The patch of target covered by the starting binder was mostly the outer face of helices, studded with acidic residues and with threonines and small side chains between them, and bordered by loop. It belonged to the ACB domain-containing protein from leotiomyceta, a group of fungi; ACB domains are best known for binding acyl-CoA. The binder was an antibody Fv, a VH paired with a VL. All structures and effects described here were computed with a structure prediction model, and no experiment has confirmed them.

Target sequence: MVTQSEAFKKAAEESKQLTSKPSNEDLLEIYALYKIGTGEDVEKAPAPGGKAKLKAWQKAVDDGITVEQAQEKYVAKVEEMKTTYGFDANKQPEAVGQE

Starting design: VH: EVQLVESGAEVKKPGASVKVSCKASGYTFTSDHMHWVRQAPGQRLEWMGWIHLRNGIIKYSQKFQDRVTITRDTSASTAYMELSSLRSEDTAIYYCARADIKVKRKGGDYKVVRTWYWGQGTLVTVSS VL: QSALTQPASVSGSPGQSITISCTGTSSDIGSGYRVSWFQQHPGKAPKLMLYDVSNRPSGVSSRFSGSKSGNTASLTISGLQAEDEADYYCSSTSYKRPAVFGGGTKLTVL

Folding the sequences together gives this model.
């Protein structure tokens, strides 16, 4: 179990409030960063949500991204995505992009 | 350190087109959006559009969408803005501007830090 | 056509405090958290003074502060100095409108 920063938790909520659908590439990137940032172990993944997600996750692990770096990178990436895809703080968060 | 250098001033006739370049140097670590903003003499800043330098996604101001074309050359780290069917009221300084995002540690948490870098401006004069 | 509305001009004497308002709608300032303020001296490119409503970039004096209430953002400059005389622009983002600028406010220091 790893400590999630408040900025990381906020970014996770905001990633559900984007106003247009992100590219698959961006969704895979934040998926991998989220899994590492929560401390999940790719070697113990019981049934990842598909081969692309597993591949993106494994690549980020192989690149040596630490839990702390993943939380930092996740915050930065979500902030960039809010500009690219639009963001509405009043939008009800959607239950997507977390599994 | 990010530095934006725009192409030189231009004088154009009505009906012509102008293409302004904006070359970025330094690292582009947290944000890849390049904005174009113009300012006519004595007038307010007016946003024209942005391009995401990495993936090429573009947003145009509704006012300019029929006359402006924004492009980029990723290998040269350069964005371009082309404005067609020029009129005298298009006389302005044209800026490129880049909003960078960094994430810094602060007291056991992370803080989003934003920086804006502006080019020096390109004067485009449209006269008959 | 919902531009951000700023007063055309404000003035103050050295040492005083002044506030510049920036009014938008519920779909930009009212729903957005990315309100920025730029200072522009004549003949120069704008300089970022505040971002995300109230955050100061490195090197910006603590005399500059920002706030937001409802659809209105505010820039407050305390302890006015002659070099504060400039044009000030607010900017915001919204779901349907990429970065939009206010009309600008000319600050005169008397």
């Amino acid at each position: 179990m790893v400590t999630q920063s408040e900025a990381f938790k906020k970014a996770a909520e905001e990633s559900k409030q984007l106003t247009s659908k992100p590219s698959n590439e961006d969704l895979l990137e934040i998926y991998a960063l989220y899994k590492i940032g929560t401390g999940e172990d790719v070697e113990k993944a019981p049934a990842p949500g598909g081969k692309a997600k597993l591949k993106a996750w494994q690549k980020a692990v192989d690149d040596g991204i630490t839990v702390e770096q993943a939380q930092e990178k996740y915050v930065a990436k979500v902030e960039e995505m809010k500009t690219t895809y639009g963001f509405d703080a009043n939008k009800q968060p959607e239950a997507v992009g977390q599994e | 350190e990010v530095q934006l250098v725009e192409s030189g001033a231009e004088v154009k006739k009505p009906g012509a087109s102008v293409k302004v370049s904006c070359k970025a140097s330094g690292y582009t670590f947290t944000s890849d959006h390049m904005h174009w903003v113009r300012q006519a003499p004595g007038q307010r800043l007016e946003w024209m559009g942005w391009i995401h330098l990495r993936n090429g996604i573009i947003k145009y101001s509704q006012k300019f969408q029929d006359r402006v074309t924004i492009t980029r050359d990723t290998s040269a780290s350069t964005a371009y803005m082309e404005l067609s069917s020029l009129r005298s009221e298009d006389t302005a300084i044209y800026y490129c501007a880049r909003a960078d995002i960094k994430v810094k540690r602060k007291g056991g948490d992370y803080k989003v830090v934003r920086t804006w870098y502006w080019g020096q401006g390109t004067l485009v004069t449209v006269s008959s | 056509q919902s531009a951000l509305t700023q007063p055309a001009s404000v003035s103050g004497s050295p040492g005083q405090s002044i506030t510049i308002s920036c009014t938008g709608t519920s779909s930009d300032i009212g729903s957005g958290y990315r309100v920025s303020w730029f200072q522009q001296h004549p003949g120069k490119a704008p300089k970022l003074m505040l971002y995300d409503v109230s955050n100061r970039p490195s090197g910006v004096s603590s005399r500059f502060s920002g706030s937001k209430s409802g659809n209105t953002a505010s820039l407050t400059i305390s302890g006015l100095q002659a070099e504060d005389e400039a044009d000030y622009y607010c900017s915001s983002t919204s779901y349907k409108r990429p970065a939009v600028f206010g009309g600008g406010t000319k600050l005169t220091v008397l």

Antibody residues were numbered sequentially along each chain. In the starting design, CDR-H3 did much of the work. VH I101, V103 and V112 lay against target helix residues E72, V75, A76 and E79, while R105 and R114 formed salt bridges with E68 and E79. VH D109 and Y110 reached the target's S5 and its neighbors. VH H33, W50, H52 and I57 covered E80, T83, T84 and Y85. On the other chain, VL R34 bonded to E79 and T83, VL Y33 met K82 and F87, and VL Y95 rested on T19. This design was the first reference, and each mutant was compared with the reference of its moment.

## Mutant 1: VH I101->Y/R114->M

This double edit in CDR-H3 was expected to hurt badly, so the reference did not change. In the reference, I101 lay against target E79, and R114 formed a salt bridge with the same residue. In the mutant, neither new side chain could be placed reliably, so there were no new contacts to interpret. Methionine carries no charge to pair with E79, which may have contributed, but the two edits could not be separated.

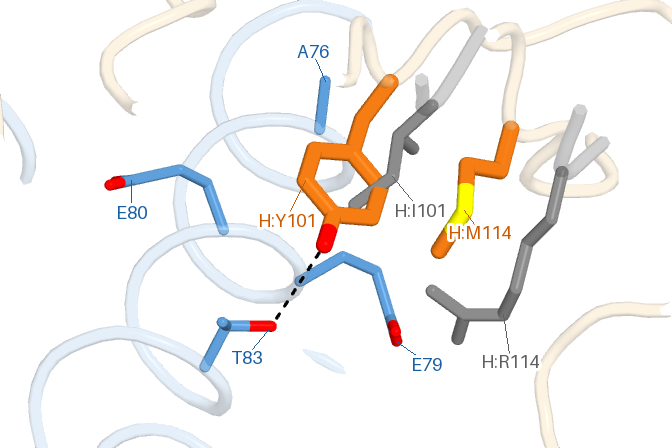
Close-up of VH I101->Y/R114->M with target residues A76, E79, E80 and T83; the old side chains are gray, the new ones orange and the target's residues blue. In every panel, a dashed line is a polar contact in that particular model; a bond that most other predictions lack is treated as absent in the text.

## Mutant 2: VH A99->E/R105->K

Here the pair was expected to help, and both edits were carried into the new reference. VH R105, in CDR-H3, had a salt bridge with target E68, and K105 kept it. VH residue 99, in the same loop, had no lasting contact with the target as alanine or as glutamate. Lysine and arginine are both positively charged, which probably explains why the link to E68 survived. The contacts did not show where the gain came from.

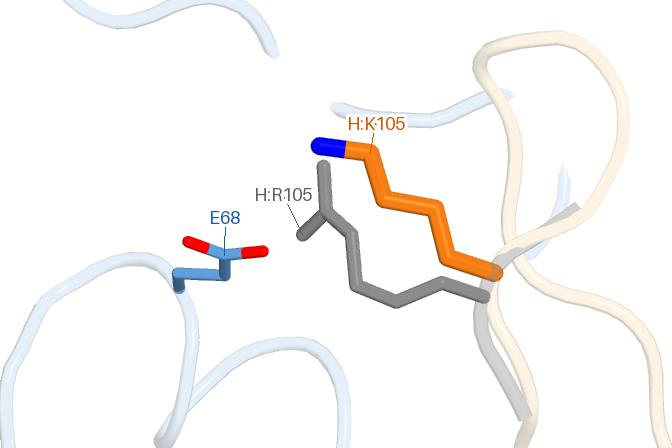
Close-up of VH R105->K with target residue E68.

## Mutant 3: VH H33->N/VL Y33->N

Putting asparagine at position 33 of both chains was expected to hurt, and neither edit was kept. VH H33, in CDR-H1, had covered target E80, T83 and T84 and made an H-bond to T84; N33 kept only its contact with T83. VL Y33, in CDR-L1, had rested on target K82 and F87, and its replacement held on to nothing. VH I57 did gain contact with Y85. Asparagine is smaller than histidine or tyrosine, so a loss of covered surface was the likely reason.

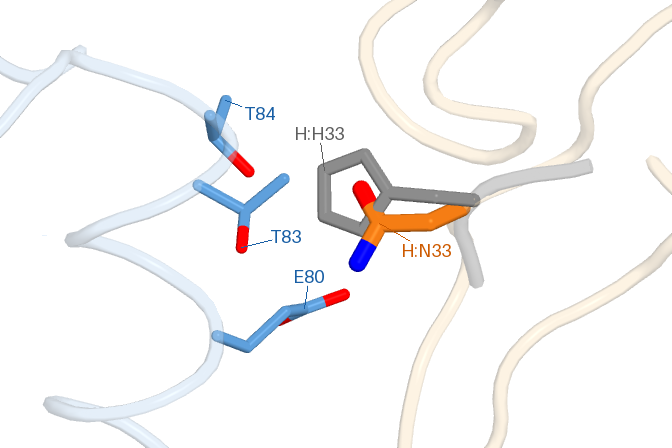
Close-up of VH H33->N with target residues E80, T83 and T84.

## Mutant 4: VH S31->H/D32->K

The reference survived this one too: the paired CDR-H1 edit was expected to hurt. VH S31 had only grazed target E80, and H31 did the same. VH D32 had made an H-bond to E80 through its own backbone, although its negative side chain lay near that glutamate. K32 lost the bond and formed no lasting contact. Farther away, VH H33 no longer rested on T84, and D109 lost its H-bond to the backbone of E6, while I57 gained contact with Y85. Lysine might have been expected to suit E80 by charge, but no salt bridge appeared, so the lost contacts probably mattered more.

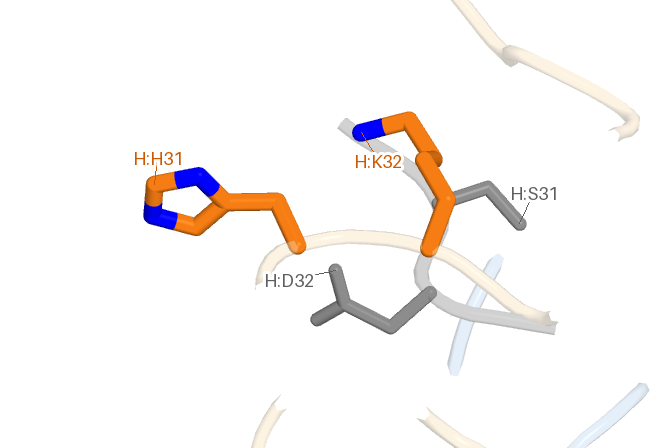
Close-up of VH S31->H/D32->K, with the old binder laid onto the new pose; no target residue is close enough to be drawn.

## Mutant 5: VH T30->V/V112->T

Exchanging a threonine for a valine in CDR-H1, and the reverse in CDR-H3, was expected to hurt; both edits were dropped. VH V30 settled against target A76, where T30 had only brushed E80. VH V112 had pressed on E79, whereas T112 made slight contact with V75 and E79. There were gains elsewhere: VH I57 on Y85, VH I101 on A76 and VL Y95 on E79. With more contacts gained than lost, the contact pattern did not explain the predicted loss.

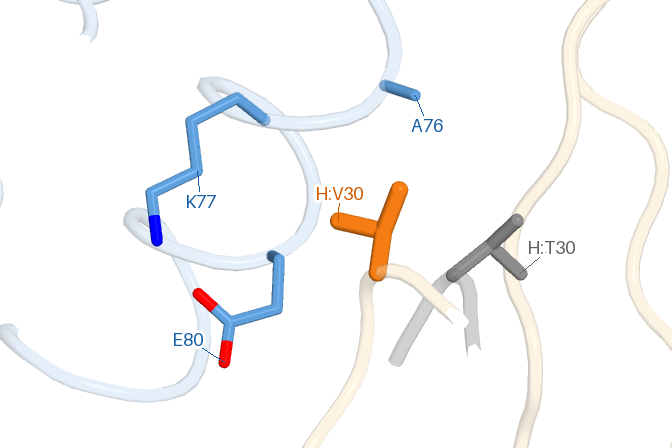
Close-up of VH T30->V with target residues A76, K77 and E80.

## Mutant 6: VH I57->V/VL R34->K

These two conservative edits were expected to make little difference, and the reference stayed in place. VH I57, in CDR-H2, had lightly touched target T84 and Y85; V57 sat more firmly on T84. VL R34, in CDR-L1, had been bonded to E79 by a salt bridge and an H-bond to its backbone, with a further H-bond to T83, but its positive charge lay close to K82. K34 kept only the T83 bond. Losing the bonds to E79 may have been balanced by easing the repulsion from K82.

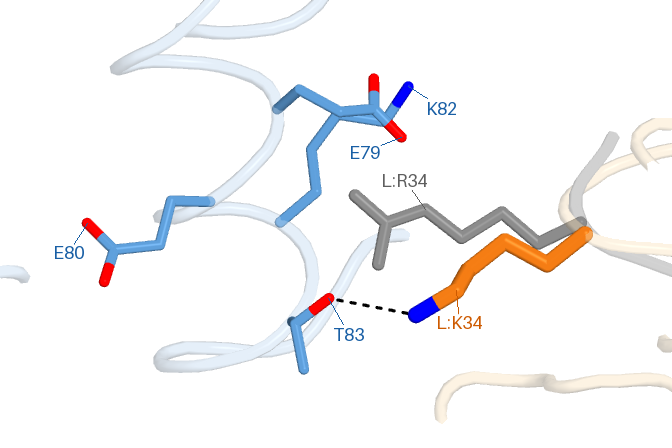
Close-up of VL R34->K with target residues E79, E80, K82 and T83.

## Mutant 7: VH I101->N/VL R34->Q

This pair was expected to hurt, and the reference was left as it was. VH I101 had covered target E79 and E80, while N101 made only passing contact with A76 and E80. VL Q34 lost every bond that R34 had made to E79 and T83. The whole binder also shifted: VH R54 formed a salt bridge with D26 but came near the like-charged K77, N55 made an H-bond to the backbone of T84, and H33 left E80 and T83. Glutamine has no charge to pair with E79, a plausible part of the loss.

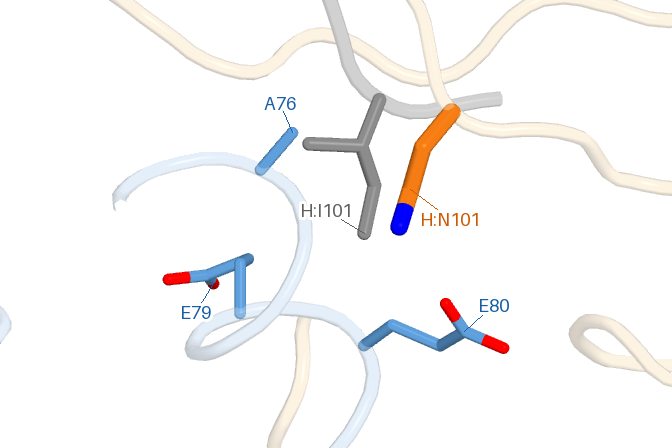
Close-up of VH I101->N with target residues A76, E79 and E80.

## Mutant 8: VH Y110->F/VL A99->Y

Both edits joined the reference, since together they were expected to help. VH Y110, in CDR-H3, had lain on target S5, E68 and E72 with an H-bond to E68. F110 gave up that bond but covered S5, E68, Q71 and E72. VL residue 99, in CDR-L3, touched nothing on the target before or after. VL D52 now sat near E79, a pairing of like charges that would not normally favor binding. The aromatic ring probably mattered more at VH 110 than the hydroxyl, although the gain itself could not be assigned to either edit.

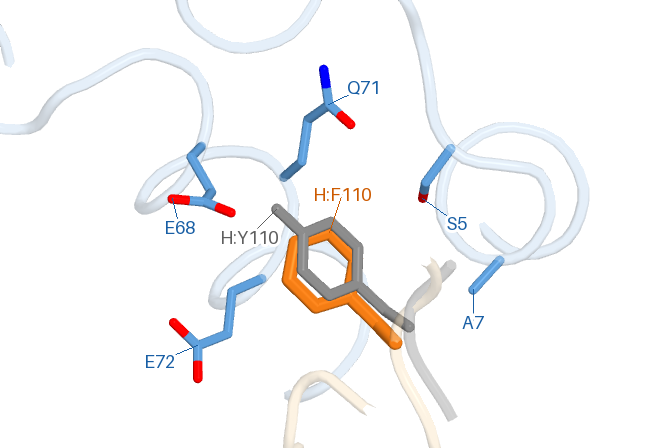
Close-up of VH Y110->F with target residues S5, A7, E68, Q71 and E72.

## Mutant 9: VH H52->K/VL R34->S

This combination was expected to hurt, and neither edit went forward. VH H52, in CDR-H2, had made an H-bond to target E80 and rested on T84. K52 formed a salt bridge with E80 but also brought its charge near K77. VL S34 lost the H-bond that R34 had made to T83. VH W50 lost contact with T83 and R114 no longer rested on E79, against small gains by I57 on T84 and F110 on A7. Serine is much shorter than arginine, which probably explains the missing T83 bond.

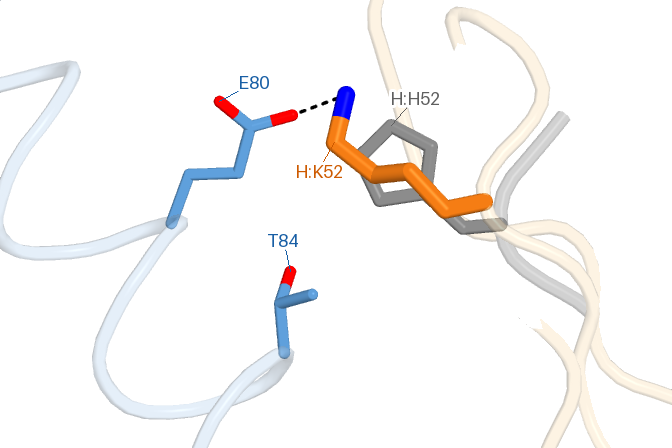
Close-up of VH H52->K with target residues E80 and T84.

## Mutant 10: VH I101->Y/VL Y95->R

A large loss was expected from this pair, and the reference held. VH Y101 kept contact with target E80 and added an H-bond to T83, but left E79. VL Y95, in CDR-L3, had rested on T19 and D88; R95 held neither. New salt bridges joined VH R54 to E29 and VL R34 to E79, while VH R114 lost its packing against E79 and VL Y33 its contact with K82. The new polar links apparently did not make up for the lost packing.

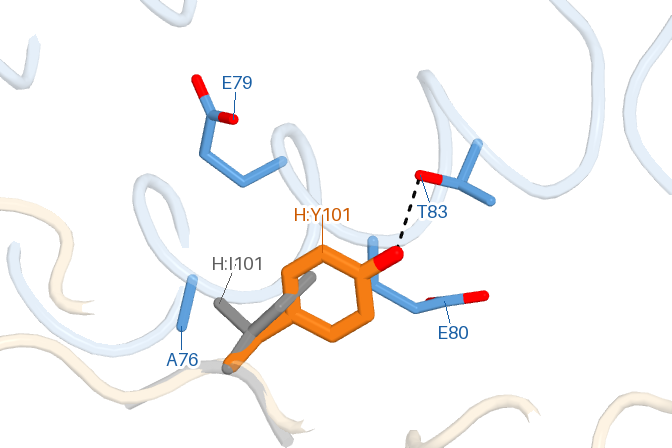
Close-up of VH I101->Y with target residues A76, E79, E80 and T83.

## Mutant 11: VH H52->N/V103->Y

Together these edits were expected to hurt badly, and both were set aside. VH H52 had its H-bond to target E80 and its contact with T84, while V103, in CDR-H3, lay against E72, V75 and A76. The mutant's interface was not predicted reliably enough to say what replaced them. Tyrosine is far larger than valine and may have been too bulky at 103, but H52->N could equally have been responsible.

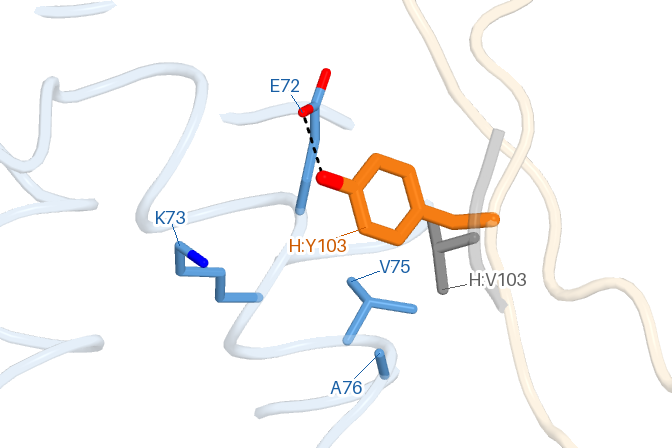
Close-up of VH V103->Y with target residues E72, K73, V75 and A76.

## Mutant 12: VH R114->D/VL S31->L

The outcome here was another large expected loss, with no change of reference. VH R114 had packed against target E79 and formed a salt bridge with it. VL S31, in CDR-L1, had only skimmed A89 and N90. Neither replacement could be placed with any certainty. Aspartate would have set a negative charge where a positive one had faced E79, so repulsion was a reasonable suspect, with some doubt left by the second edit.

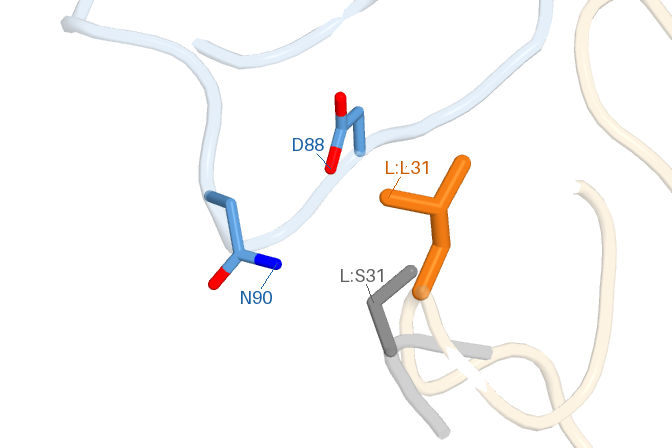
Close-up of VL S31->L, with the variant laid onto the earlier design's pose, and target residues D88 and N90.

## Mutant 13: VH S31->K/D109->L

This mutant was expected to hurt, so the reference carried on unchanged. VH residue 31 merely skimmed target E80 as serine and as lysine. VH D109, in CDR-H3, had made H-bonds to S5 and to the backbone of A7 and had rested on E6; L109 kept none of this. VH R114 also lost its packing against E79, and VL D52 was no longer near that residue. Leucine's side chain cannot form H-bonds, which probably accounts for the lost bonds.

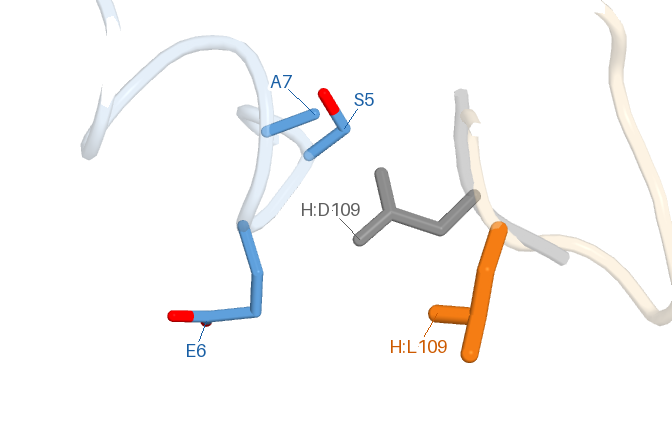
Close-up of VH D109->L with target residues S5, E6 and A7.

## Mutant 14: VH F110->N/VL D52->K

Swapping these two residues was expected to hurt badly, and the reference kept both originals. VH F110 had covered target S5, E68, Q71 and E72. In the mutant the binder moved, and N110 instead made an H-bond to the backbone of A47. VL D52, in CDR-L2, had sat near the like-charged E79; K52 only brushed E43. The salt bridge from VH K105 to E68 was lost, as were the D109 bonds to S5 and A7. Losing the aromatic ring at 110 may have helped unseat the loop, though the VL edit could have contributed.

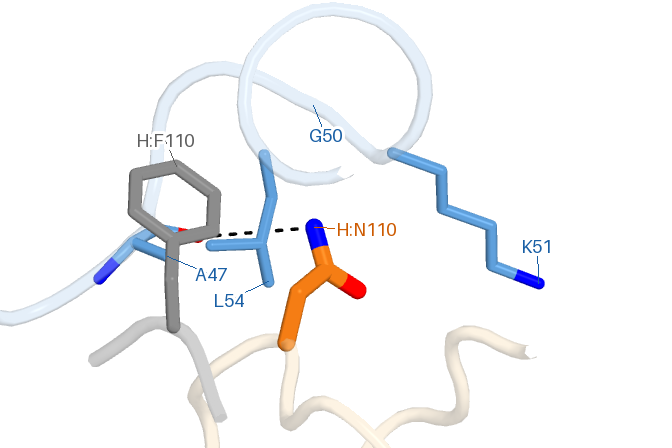
Close-up of VH F110->N, with the old binder laid onto the new pose, and target residues A47, G50, K51 and L54.

## Mutant 15: VH F110->Y/VL Y95->F

Moving a hydroxyl from one aromatic to another was expected to leave binding about level, and the reference stood. VH Y110 still covered target S5, Q71 and E72, and made an H-bond to the backbone of E68. VL F95 rested on T19 and D88 just as Y95 had. VH D109 gained contact with A7. Since both positions stayed aromatic, the similar result was unsurprising.

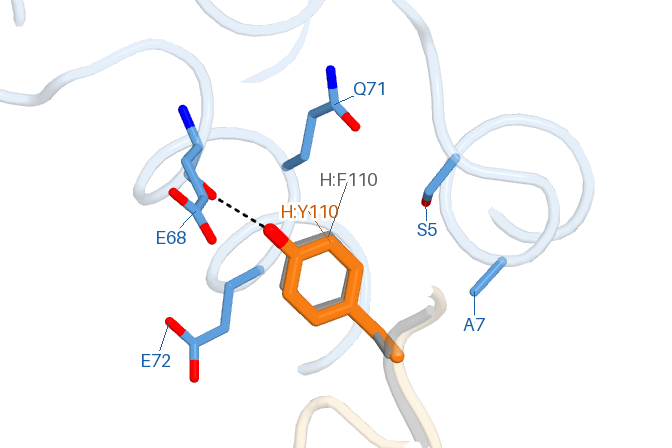
Close-up of VH F110->Y with target residues S5, A7, E68, Q71 and E72.

## Mutant 16: VH I57->V/VL Y95->R

This mutant was expected to hurt and left the reference untouched. VH I57 had lain on target Y85; V57 lay on T84 instead. VL R95 kept contact with T19 but lost D88, while VH H52 gained contact with E80. I57->V had made little difference when paired with VL R34->K, so suspicion fell more on Y95->R, perhaps because arginine lacks an aromatic ring.

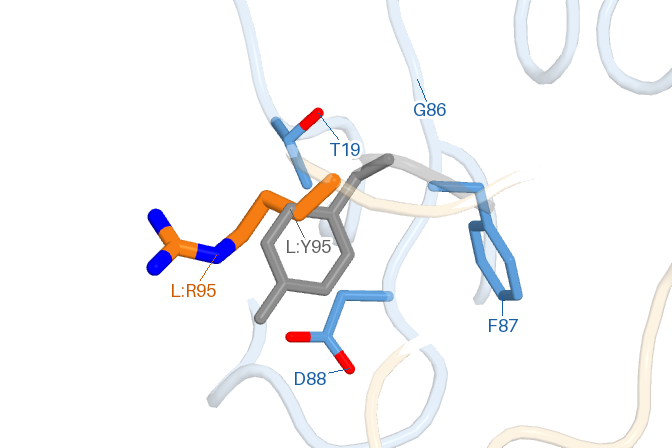
Close-up of VL Y95->R with target residues T19, G86, F87 and D88.

## Mutant 17: VH R54->H/VL G32->S

The reference changed again, as this pair was expected to help and both edits were adopted. VH R54, in CDR-H2, had no lasting contact with the target, whereas H54 made an H-bond to E25. VH D32 also bonded to E80 through its own backbone. VL residue 32, in CDR-L1, stayed clear of the target as glycine and as serine. The new bond to E25 was the most visible possible source of the gain, but the VL edit could not be ruled out.

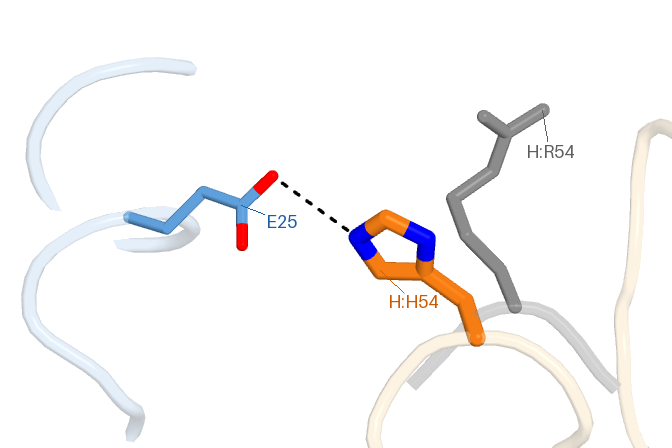
Close-up of VH R54->H with target residue E25.

## Mutant 18: VH N55->Y/VL R34->G

Despite several new contacts, this pair was expected to hurt, and neither edit was kept. VH N55, in CDR-H2, had barely met target T84 and Y85. Y55 made H-bonds to S23 and D26 and covered E25 as well. VL G34 lost the H-bond to T83, though VL Y33 picked one up. VH R114 lost its packing on E79, and VL Y95 lost G86 and F87. Glycine has no side chain to replace arginine's, and that may have outweighed the gains around Y55.

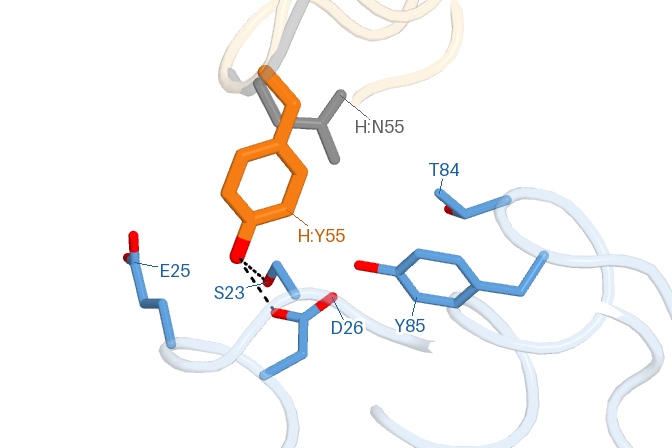
Close-up of VH N55->Y with target residues S23, E25, D26, T84 and Y85.

## The final design

The last reference was therefore the best design overall, and was expected to bind far better than the start. It carried VH R54->H/A99->E/R105->K/Y110->F and VL G32->S/A99->Y.

Final design: VH: EVQLVESGAEVKKPGASVKVSCKASGYTFTSDHMHWVRQAPGQRLEWMGWIHLHNGIIKYSQKFQDRVTITRDTSASTAYMELSSLRSEDTAIYYCAREDIKVKKKGGDFKVVRTWYWGQGTLVTVSS VL: QSALTQPASVSGSPGQSITISCTGTSSDIGSSYRVSWFQQHPGKAPKLMLYDVSNRPSGVSSRFSGSKSGNTASLTISGLQAEDEADYYCSSTSYKRPYVFGGGTKLTVL

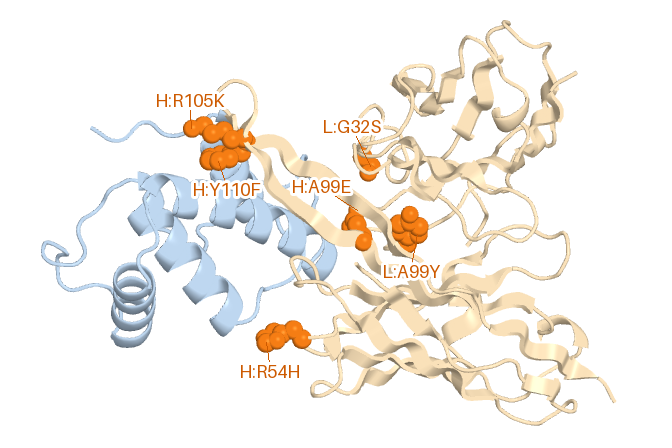
The whole final complex, with the target pale blue, the binder pale orange and the side chains that differ from the start shown as orange spheres.

## What this target wanted

The predictions favored a binder that met the acidic helix face with well-placed positive charge. VH 105 kept its salt bridge with E68 as arginine or lysine. At VH 114, arginine faced E79, and both methionine and aspartate came with large expected losses, each alongside another edit. VL 34 also appeared to want a basic side chain: lysine was tolerated, while glutamine, serine and glycine all appeared in losing pairs. Positive charge was no cure-all, as VH D32->K and H52->K showed in their own losing pairs.

Packing mattered as well. VH 110 favored an aromatic, with phenylalanine and tyrosine both acceptable and asparagine part of a large loss. VL 95 also seemed to want an aromatic, since phenylalanine was tolerated and arginine twice appeared in losing pairs. Isoleucine at VH 101 and valine at VH 103 were best left alone, as every replacement tried came with a loss.

Polar residues had their places too: aspartate at VH 109 for S5 and the nearby backbone, and histidine at VH 33, 52 and 54 for T84, E80 and E25. Extra contacts at the edge, like those of VH Y55, were no guarantee of a gain. Because every mutant carried two edits, these lessons remained predictions about positions, most secure where several variants agreed.